User: The target is major sperm protein from Trichinella: MEKNSEEIAVIPKGDIWLNWPCLGDQVTNMQIINTGNRPLAWQLSSNHEERYQFMPSRGSLLGNSSVKVCITVKAFSLEAENLELIDDEIIVQWVEDREQRAKFNPKLFDQAKAKWKSVRVRYNA
The starting antibody Fv, numbered sequentially along its heavy (HC) and light (LC) chains, is: VH: EVQLVESGGGLVQPGGSLRLSCAASGFSSLILETHWVRQAPGKGLEWVASIDLNSGITSYADSVKGRFTISADTSKNTAYLQMNSLRAEDTAVYYCARVHAGGSGDSENAVYFKYWGQGTLVTVSS VL: DIQMTQSPSSLSASVGDRVTITCRASQSDIEDLAWYQQKPGKAPKLLIYSTDELKSGVPSRFSGSRSGTDFTLTISSLQPEDFATYYCQQSDDTPTFGQGTKVEIK

Modelled complex:
């Protein structure tokens, strides 16, 4: 029995895999799905914002809808980062948009505690 | 080069007050929560308080409710723990810890303490 | 509140031994668990999150598993640097820690 109903599903369900070494920019995708009936405002971040760019990086998701996000990973130095110590994550935050607006309203994140999920980013050696 | 540095610990009499600080550096702009976790000498870890850095919503352990106040100044990347009406049982090393969301997309709102400071000692002695 | 009962409270082991530490949750609806290692005078260090995911840089001799309300940390071949105190932590509501398990050299 699942204790908490999932509001946001992400694809891939597991880790996002990229190639090592990262000598040039790499592009991949993720999908964010609103599995519930309530409209949500969502935004993306990472613990390494210097590396990861998202398009789009934020928006609204009506109930039972989804968005595909293009992730660009900037090249970074192998000597600055040990591969085994890489702990990169992409974080999806969301809040309910009680007024059901179609346009993203960032103030919603100032007014309520956001829910979140993360996706680990791993690099193939 | 993520760092959390606590300060403000010391010796205080029962009924006294102290304010702890947790200065953070090397974190992204969208950090979820800052927590305080304490450890009495020779004892285990005890969660104390949390603050959501975006909304400012706070939470407290029952043992400290009404006496402790957590706050944050995001412009200074610093969290604070105001401790009032201190008791001998509050004697502990106080760690600040920051959460990044855990899991590989399966868990919602999981709190895992990836980042810890070195701790600051608070001694409440009569 | 959710109680985490950790066992044993301490154990003695030799280098090379297989070590198992268990945390039992007071409620069956705990989704996930974390494990921490703490050495004297140091802050805790996250080893495992989401029950069985190793944090980057953690040696593969560490593993986590679950059976019902019992969560287990296993060290397959104990090394000298593994003598420490280990804590479990649930995060379903407010975070709560187990009492700790001290792993000592025999």
């Amino acid at each position: 029995m699942e204790k908490n109903s999932e509001e946001i599903a992400v694809i891939p369900k597991g880790d996002i895999w990229l190639n090592w070494p990262c000598l040039g920019d790499q592009v991949t995708n993720m999908q964010i799905i609103n599995t519930g009936n309530r409209p949500l405002a969502w935004q993306l971040s990472s613990n390494h914002e210097e590396r990861y760019q998202f398009m789009p990086s934020r928006g609204s998701l009506l109930g039972n809808s989804s968005v595909k996000v293009c992730i660009t990973v900037k090249a970074f130095s192998l000597e600055a980062e040990n591969l085994e110590l890489i702990d990169d994550e992409i974080i999806v935050q969301w809040v309910e948009d009680r007024e059901q607006r179609a346009k993203f309203n960032p103030k919603l994140f100032d007014q309520a505690k956001a829910k979140w999920k993360s996706v680990r980013v791993r690099y193939n050696a | 080069e993520v760092q959390l540095v606590e300060s403000g610990g010391g010796l205080v009499q029962p009924g006294g007050s102290l304010r702890l600080s947790c200065a953070a550096s090397g974190f992204s702009s969208l950090i979820l929560e800052t927590h305080w976790v304490r450890q009495a000498p020779g004892k285990g870890l005890e969660w104390v308080a949390s603050i959501d850095l975006n909304s400012g919503i706070t939470s407290y352990a029952d043992s400290v409710k009404g006496r402790f106040t957590i706050s944050a100044d995001t412009s200074k990347n610093t969290a604070y723990l105001q401790m009032n009406s201190l008791r001998a049982e509050d004697t502990a090393v106080y760690y600040c810890a920051r959460v990044h969301a855990g899991g590989s997309g399966d868990s919602e709102n999981a709190v895992y303490f990836k980042y810890w400071g070195q701790g600051t000692l608070v001694t409440v002695s009569s | 509140d959710i109680q985490m009962t950790q066992s044993p409270s301490s154990l003695s082991a030799s280098v090379g031994d297989r070590v198992t530490i268990t945390c039992r949750a007071s409620q069956s609806d705990i989704e996930d668990l974390a494990w921490y290692q703490q050495k004297p005078g140091k802050a805790p260090k996250l080893l495992i999150y989401s029950t069985d995911e190793l944090k980057s840089g953690v040696p593969s001799r560490f593993s986590g598993s679950r059976s019902g309300t019992d969560f287990t940390l296993t060290i397959s071949s104990l090394q000298p640097e593994d003598f420490a105190t280990y804590y479990c932590q649930q995060s379903d509501d407010t975070p709560t820690f187990g009492q700790g398990t001290k792993v000592e050299i025999k």

Advisor: All structures and binding effects here are model predictions, so experiments could show something different.

User: What does HC E108->R + HC V111->I + LC S56->Y do?

Advisor: This round is predicted to be damaging, so the starting design remains the current lead. HC E108 lies against target E6, W94 and K117 and hydrogen-bonds to the E7 backbone. Arginine loses that bond and sits beside target K115, where like charges may repel. HC I111 gives up valine's contact with target W116, while LC Y56 trades bonds to the target backbone at L85 and I86 for one at E84. No single swap can be blamed.

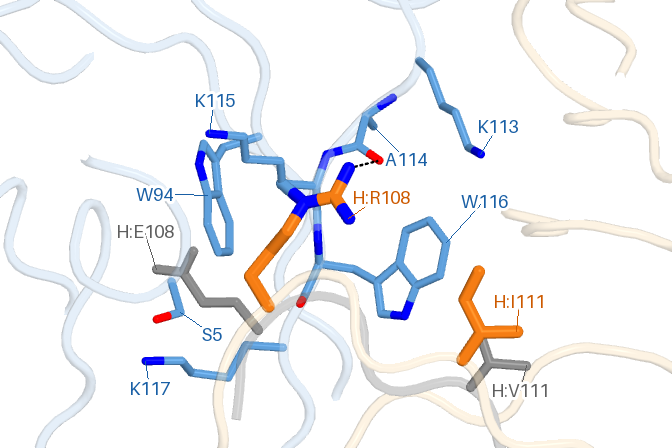
HC E108->R + HC V111->I near target W94, K115 and W116, with old side chains gray, new ones orange and target residues blue. Throughout, dashed lines are the polar contacts of just the one model drawn; a bond that most other predictions lack is treated as absent in the text.

User: What about HC S29->T + HC E108->V + LC T51->A?

Advisor: The combination is predicted to be advantageous and becomes the current lead. HC V108 loses the bond to target E7 but keeps E6, W94 and K117 and adds K115. A compact nonpolar group may suit the tryptophan ring and the lysines' hydrocarbon stems. HC T29 only grazes target E49, to which serine hydrogen-bonds, and LC position 51 has no stable contact either way. Valine offers a plausible explanation, but its effect is not isolated.

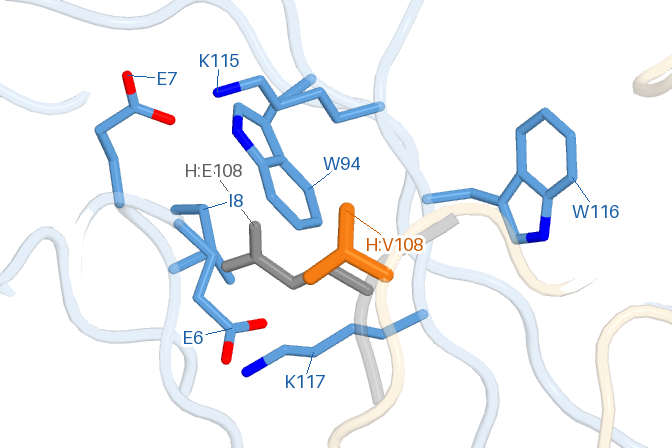
HC E108->V among target E6, W94, K115 and K117.

User: How does HC L32->V + HC D52->Y + HC Y115->L + LC Y49->W fare?

Advisor: These swaps are predicted to be damaging and are dropped. HC V32 still touches target W116. HC Y52 keeps target K113 and adds A114, but removes a negative charge beside the lysine. HC L115 loses a faint contact with target N47, and LC W49, like the tyrosine, only brushes target R120. These modest shifts do not clearly explain the decline.

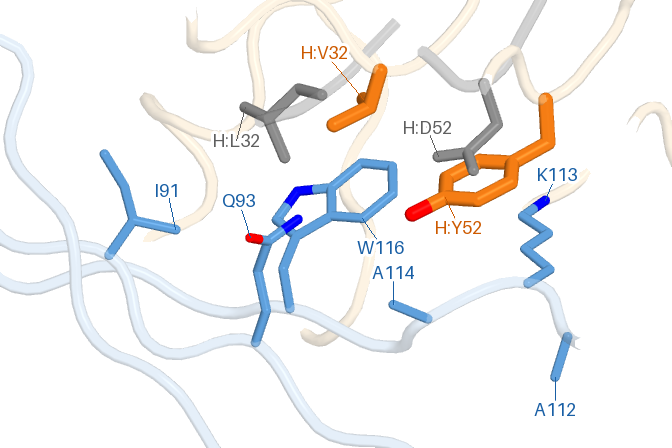
HC D52->Y + HC L32->V near target I91, K113, A114 and W116.

User: And HC S28->K + HC S55->K + HC N109->D + LC S56->A?

Advisor: The set is predicted to be severely damaging, leaving no reliable bound arrangement. In the current lead, which stays, HC S28, HC N109 and LC S56 all hydrogen-bond to the target backbone, and HC S55 rests on target A112. Alanine lacks serine's hydroxyl and aspartate lacks asparagine's side-chain donor, so lost bonds may contribute, as may the bulk of the lysines.

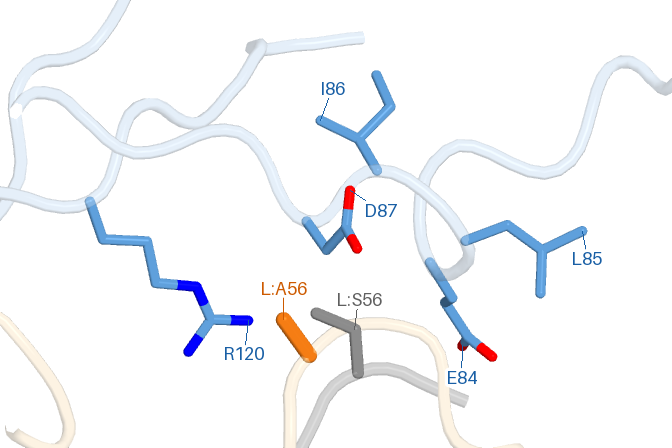
LC S56->A beside target L85, I86 and D87.

User: What happens with HC S104->D?

Advisor: It is predicted to be advantageous and joins the current lead. This CDR-H3 serine has no consistent target contact, whereas aspartate lightly touches target K13, G14 and S118, perhaps attracted by the lysine's charge. The loop's backbone bonds also change: HC A101 gains one to target E89 and HC G103 one to target R120, while HC G102 loses one to target S118. The benefit may partly reflect how the loop settles.

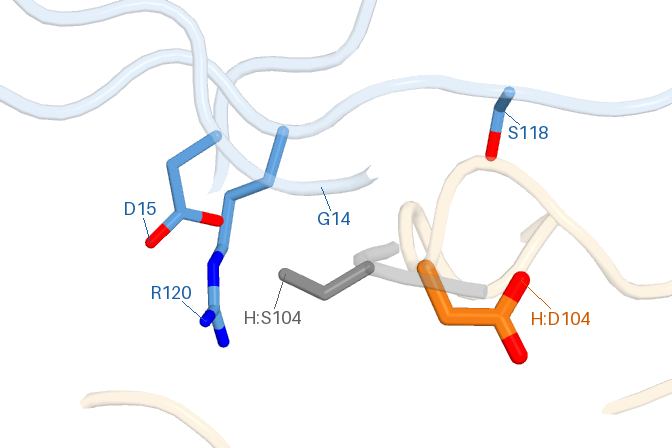
HC S104->D near target G14, D15, S118 and R120.

User: What about HC V111->I alone?

Advisor: The swap is predicted to be tolerated, with essentially no change, so the current lead keeps valine. Only a marginal contact with target W116 disappears. This suggests that the other swaps drive the first round's decline, although the background now differs.

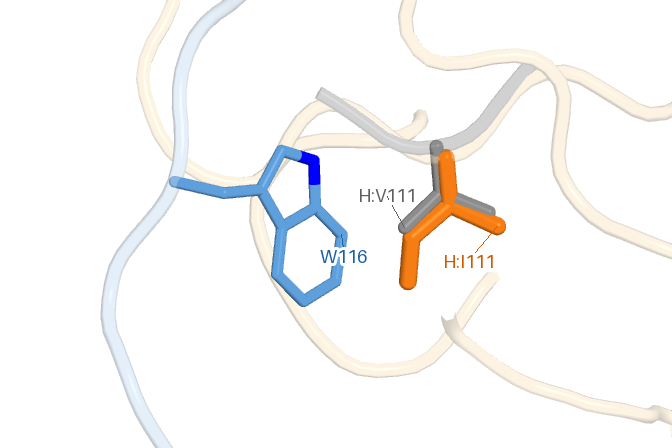
HC V111->I beside target W116.

User: How does HC V108->Y do?

Advisor: Tyrosine is predicted to be damaging, and valine stays. The ring retains target E6 and K117 but loses W94 and K115. Backbone bonds from HC A101, G102 and G103 to target E89 and R120 also vanish, suggesting that a large side chain here displaces the loop.

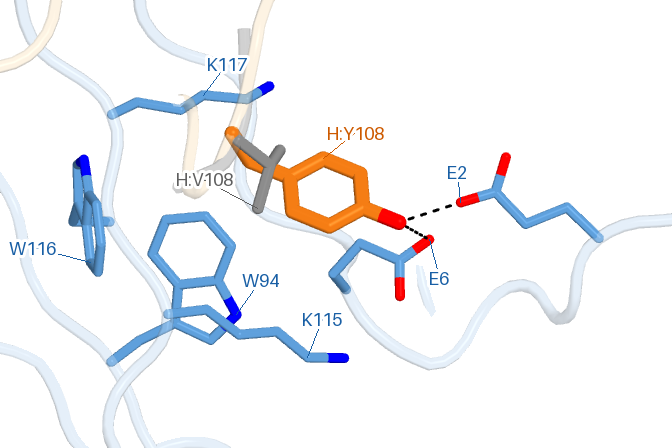
HC V108->Y near target E6, W94, K115 and K117.

User: And HC S55->N + HC G102->H + HC Y115->H + LC S56->R?

Advisor: Together they are predicted to be highly damaging, and none is kept. The antibody can no longer be placed with confidence, so new contacts are unknown. In the current lead, HC S55 meets target A112, HC G102 bonds to target E89, LC S56 bonds to target I86, and HC Y115 skims target N47 and D87. Enlarging three small interface residues could cause crowding, but their effects cannot be separated.

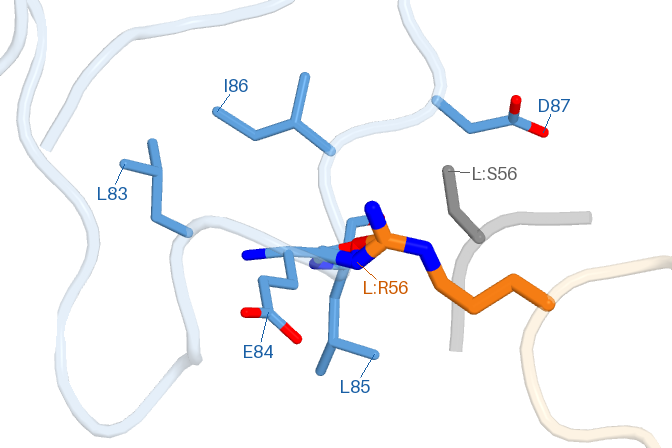
LC S56->R near target E84, L85, I86 and D87.

User: What comes of HC L30->I + HC D52->N + LC D32->N + LC K55->Q?

Advisor: This round is predicted to be advantageous, and all four swaps enter the current lead. LC Q55 hydrogen-bonds to target D87, where lysine has no lasting contact. HC N52 still lies against target K113, so that contact does not require a negative charge. HC I30 loses leucine's contact with target S45, and LC position 32 stays off the target. Elsewhere, HC V111 settles onto target W116 and HC N109 loses its bond to target A114. The glutamine bond may help, but credit belongs to the set.

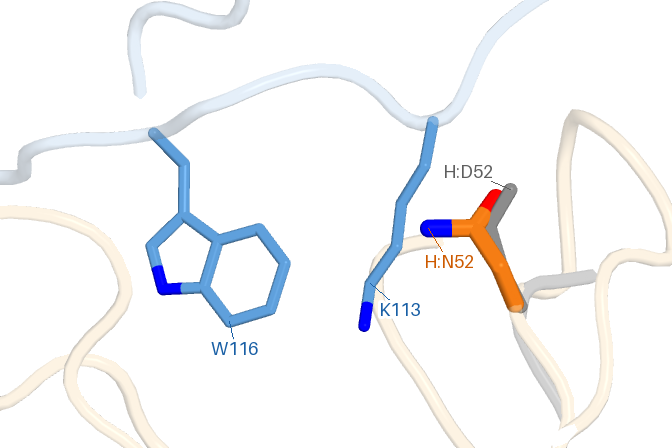
HC D52->N beside target K113 and W116.

User: What does HC S107->D do?

Advisor: It is predicted to be strongly damaging, so serine remains. Both residues only graze target W116 and K117. HC I30 gains contacts, but the backbone bond between HC G103 and target R120 is lost. A new charge next to HC D106 might distort the loop, though the contacts hardly explain so large an effect.

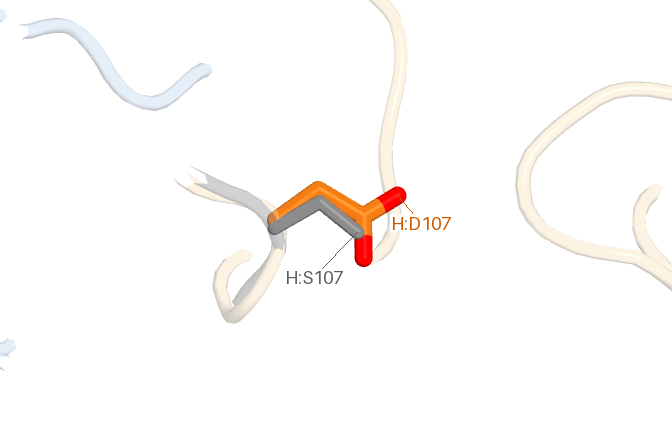
HC S107->D, with no target residue near enough to draw.

User: How about HC A110->D?

Advisor: Aspartate here is predicted to be very damaging and is not adopted. The backbone bond to target W116 persists, and HC A101 even gains contacts with target I91 and S118, so the contacts do not account for the result. One possibility is the cost of partly burying a charge.

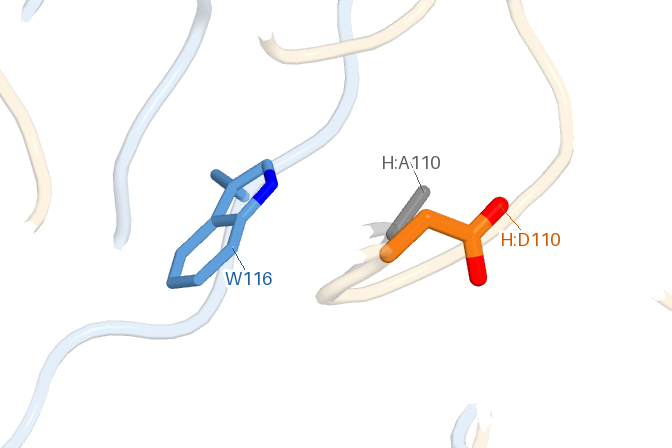
HC A110->D beside target W116.

User: And HC N109->R?

Advisor: The change is predicted to be severely damaging, with no dependable placement on the target. Asparagine, which stays, nestles against target K115 and W116 and bonds to the W116 backbone through both its side chain and its own backbone. Arginine probably cannot reproduce that short-range geometry, and it brings positive charge to a lysine-rich strand.

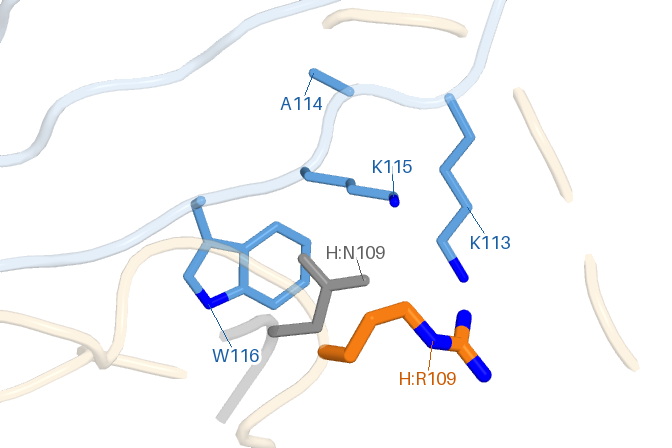
HC N109->R laid onto the earlier design's pose, near target K113, A114, K115 and W116.

User: What happens with HC S55->W?

Advisor: Tryptophan is predicted to be heavily damaging and is discarded. Serine lightly touches target F109, D110, A112 and K113, whereas the variant yields no convincing complex. There may be too little room for a large ring.

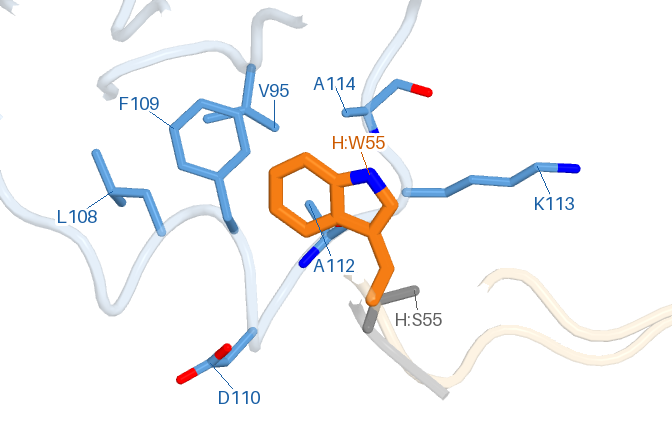
HC S55->W overlaid on the earlier design's pose, near target F109, D110, A112 and K113.

User: What about HC S55->K?

Advisor: Lysine is also predicted to be highly damaging, so serine stays. Its light contacts with the same target patch give way to an uncertain pose. Repulsion from target K113 is possible, but size better explains both lysine and tryptophan. The mixed round containing HC N55 is consistent with that reading.

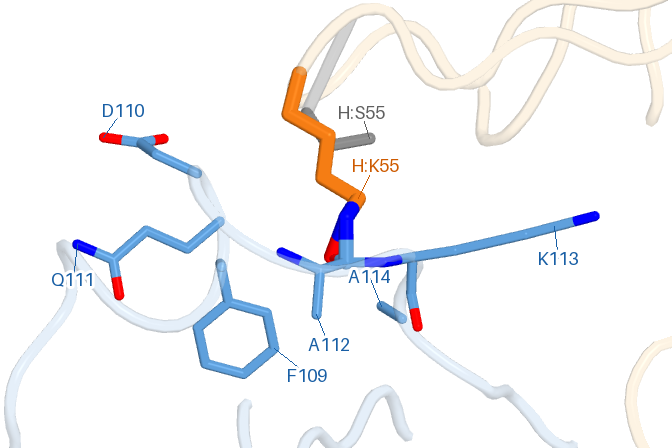
HC S55->K near target F109, D110, A112 and K113.

User: Which design is best overall, and what does this target want?

Advisor: The current lead, predicted to be far better than the start, is: VH: EVQLVESGGGLVQPGGSLRLSCAASGFSTIILETHWVRQAPGKGLEWVASINLNSGITSYADSVKGRFTISADTSKNTAYLQMNSLRAEDTAVYYCARVHAGGDGDSVNAVYFKYWGQGTLVTVSS VL: DIQMTQSPSSLSASVGDRVTITCRASQSDIENLAWYQQKPGKAPKLLIYSADELQSGVPSRFSGSRSGTDFTLTISSLQPEDFATYYCQQSDDTPTFGQGTKVEIK

It carries HC S29->T + L30->I + D52->N + S104->D + E108->V and LC D32->N + T51->A + K55->Q.

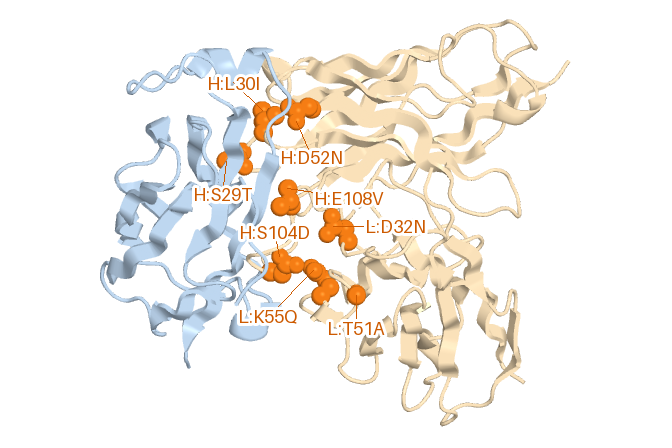
The whole final complex, with the target pale blue, the binder pale orange and side chains differing from the start as orange spheres.

The predictions favor a CDR-H3 that hydrogen-bonds along target W116, S118 and R120, with aspartate at HC 104, compact nonpolar valine at HC 108, asparagine at HC 109 and small, neutral residues at HC 107 and 110. HC L32 and V111 supply nonpolar contact with target W116.

Around this core, the modelled interface pairs charges: HC E33 with target K113, HC D106 with target K13, HC K114 with target D87, and LC E53 with target R120. Neutral polar LC Q55 and S56 bond to target D87 and I86, though neither is varied alone.

The predictions argue against bulk at HC 55 or 108, arginine at HC 109, and aspartate at HC 107 or 110, despite the target's nearby lysines.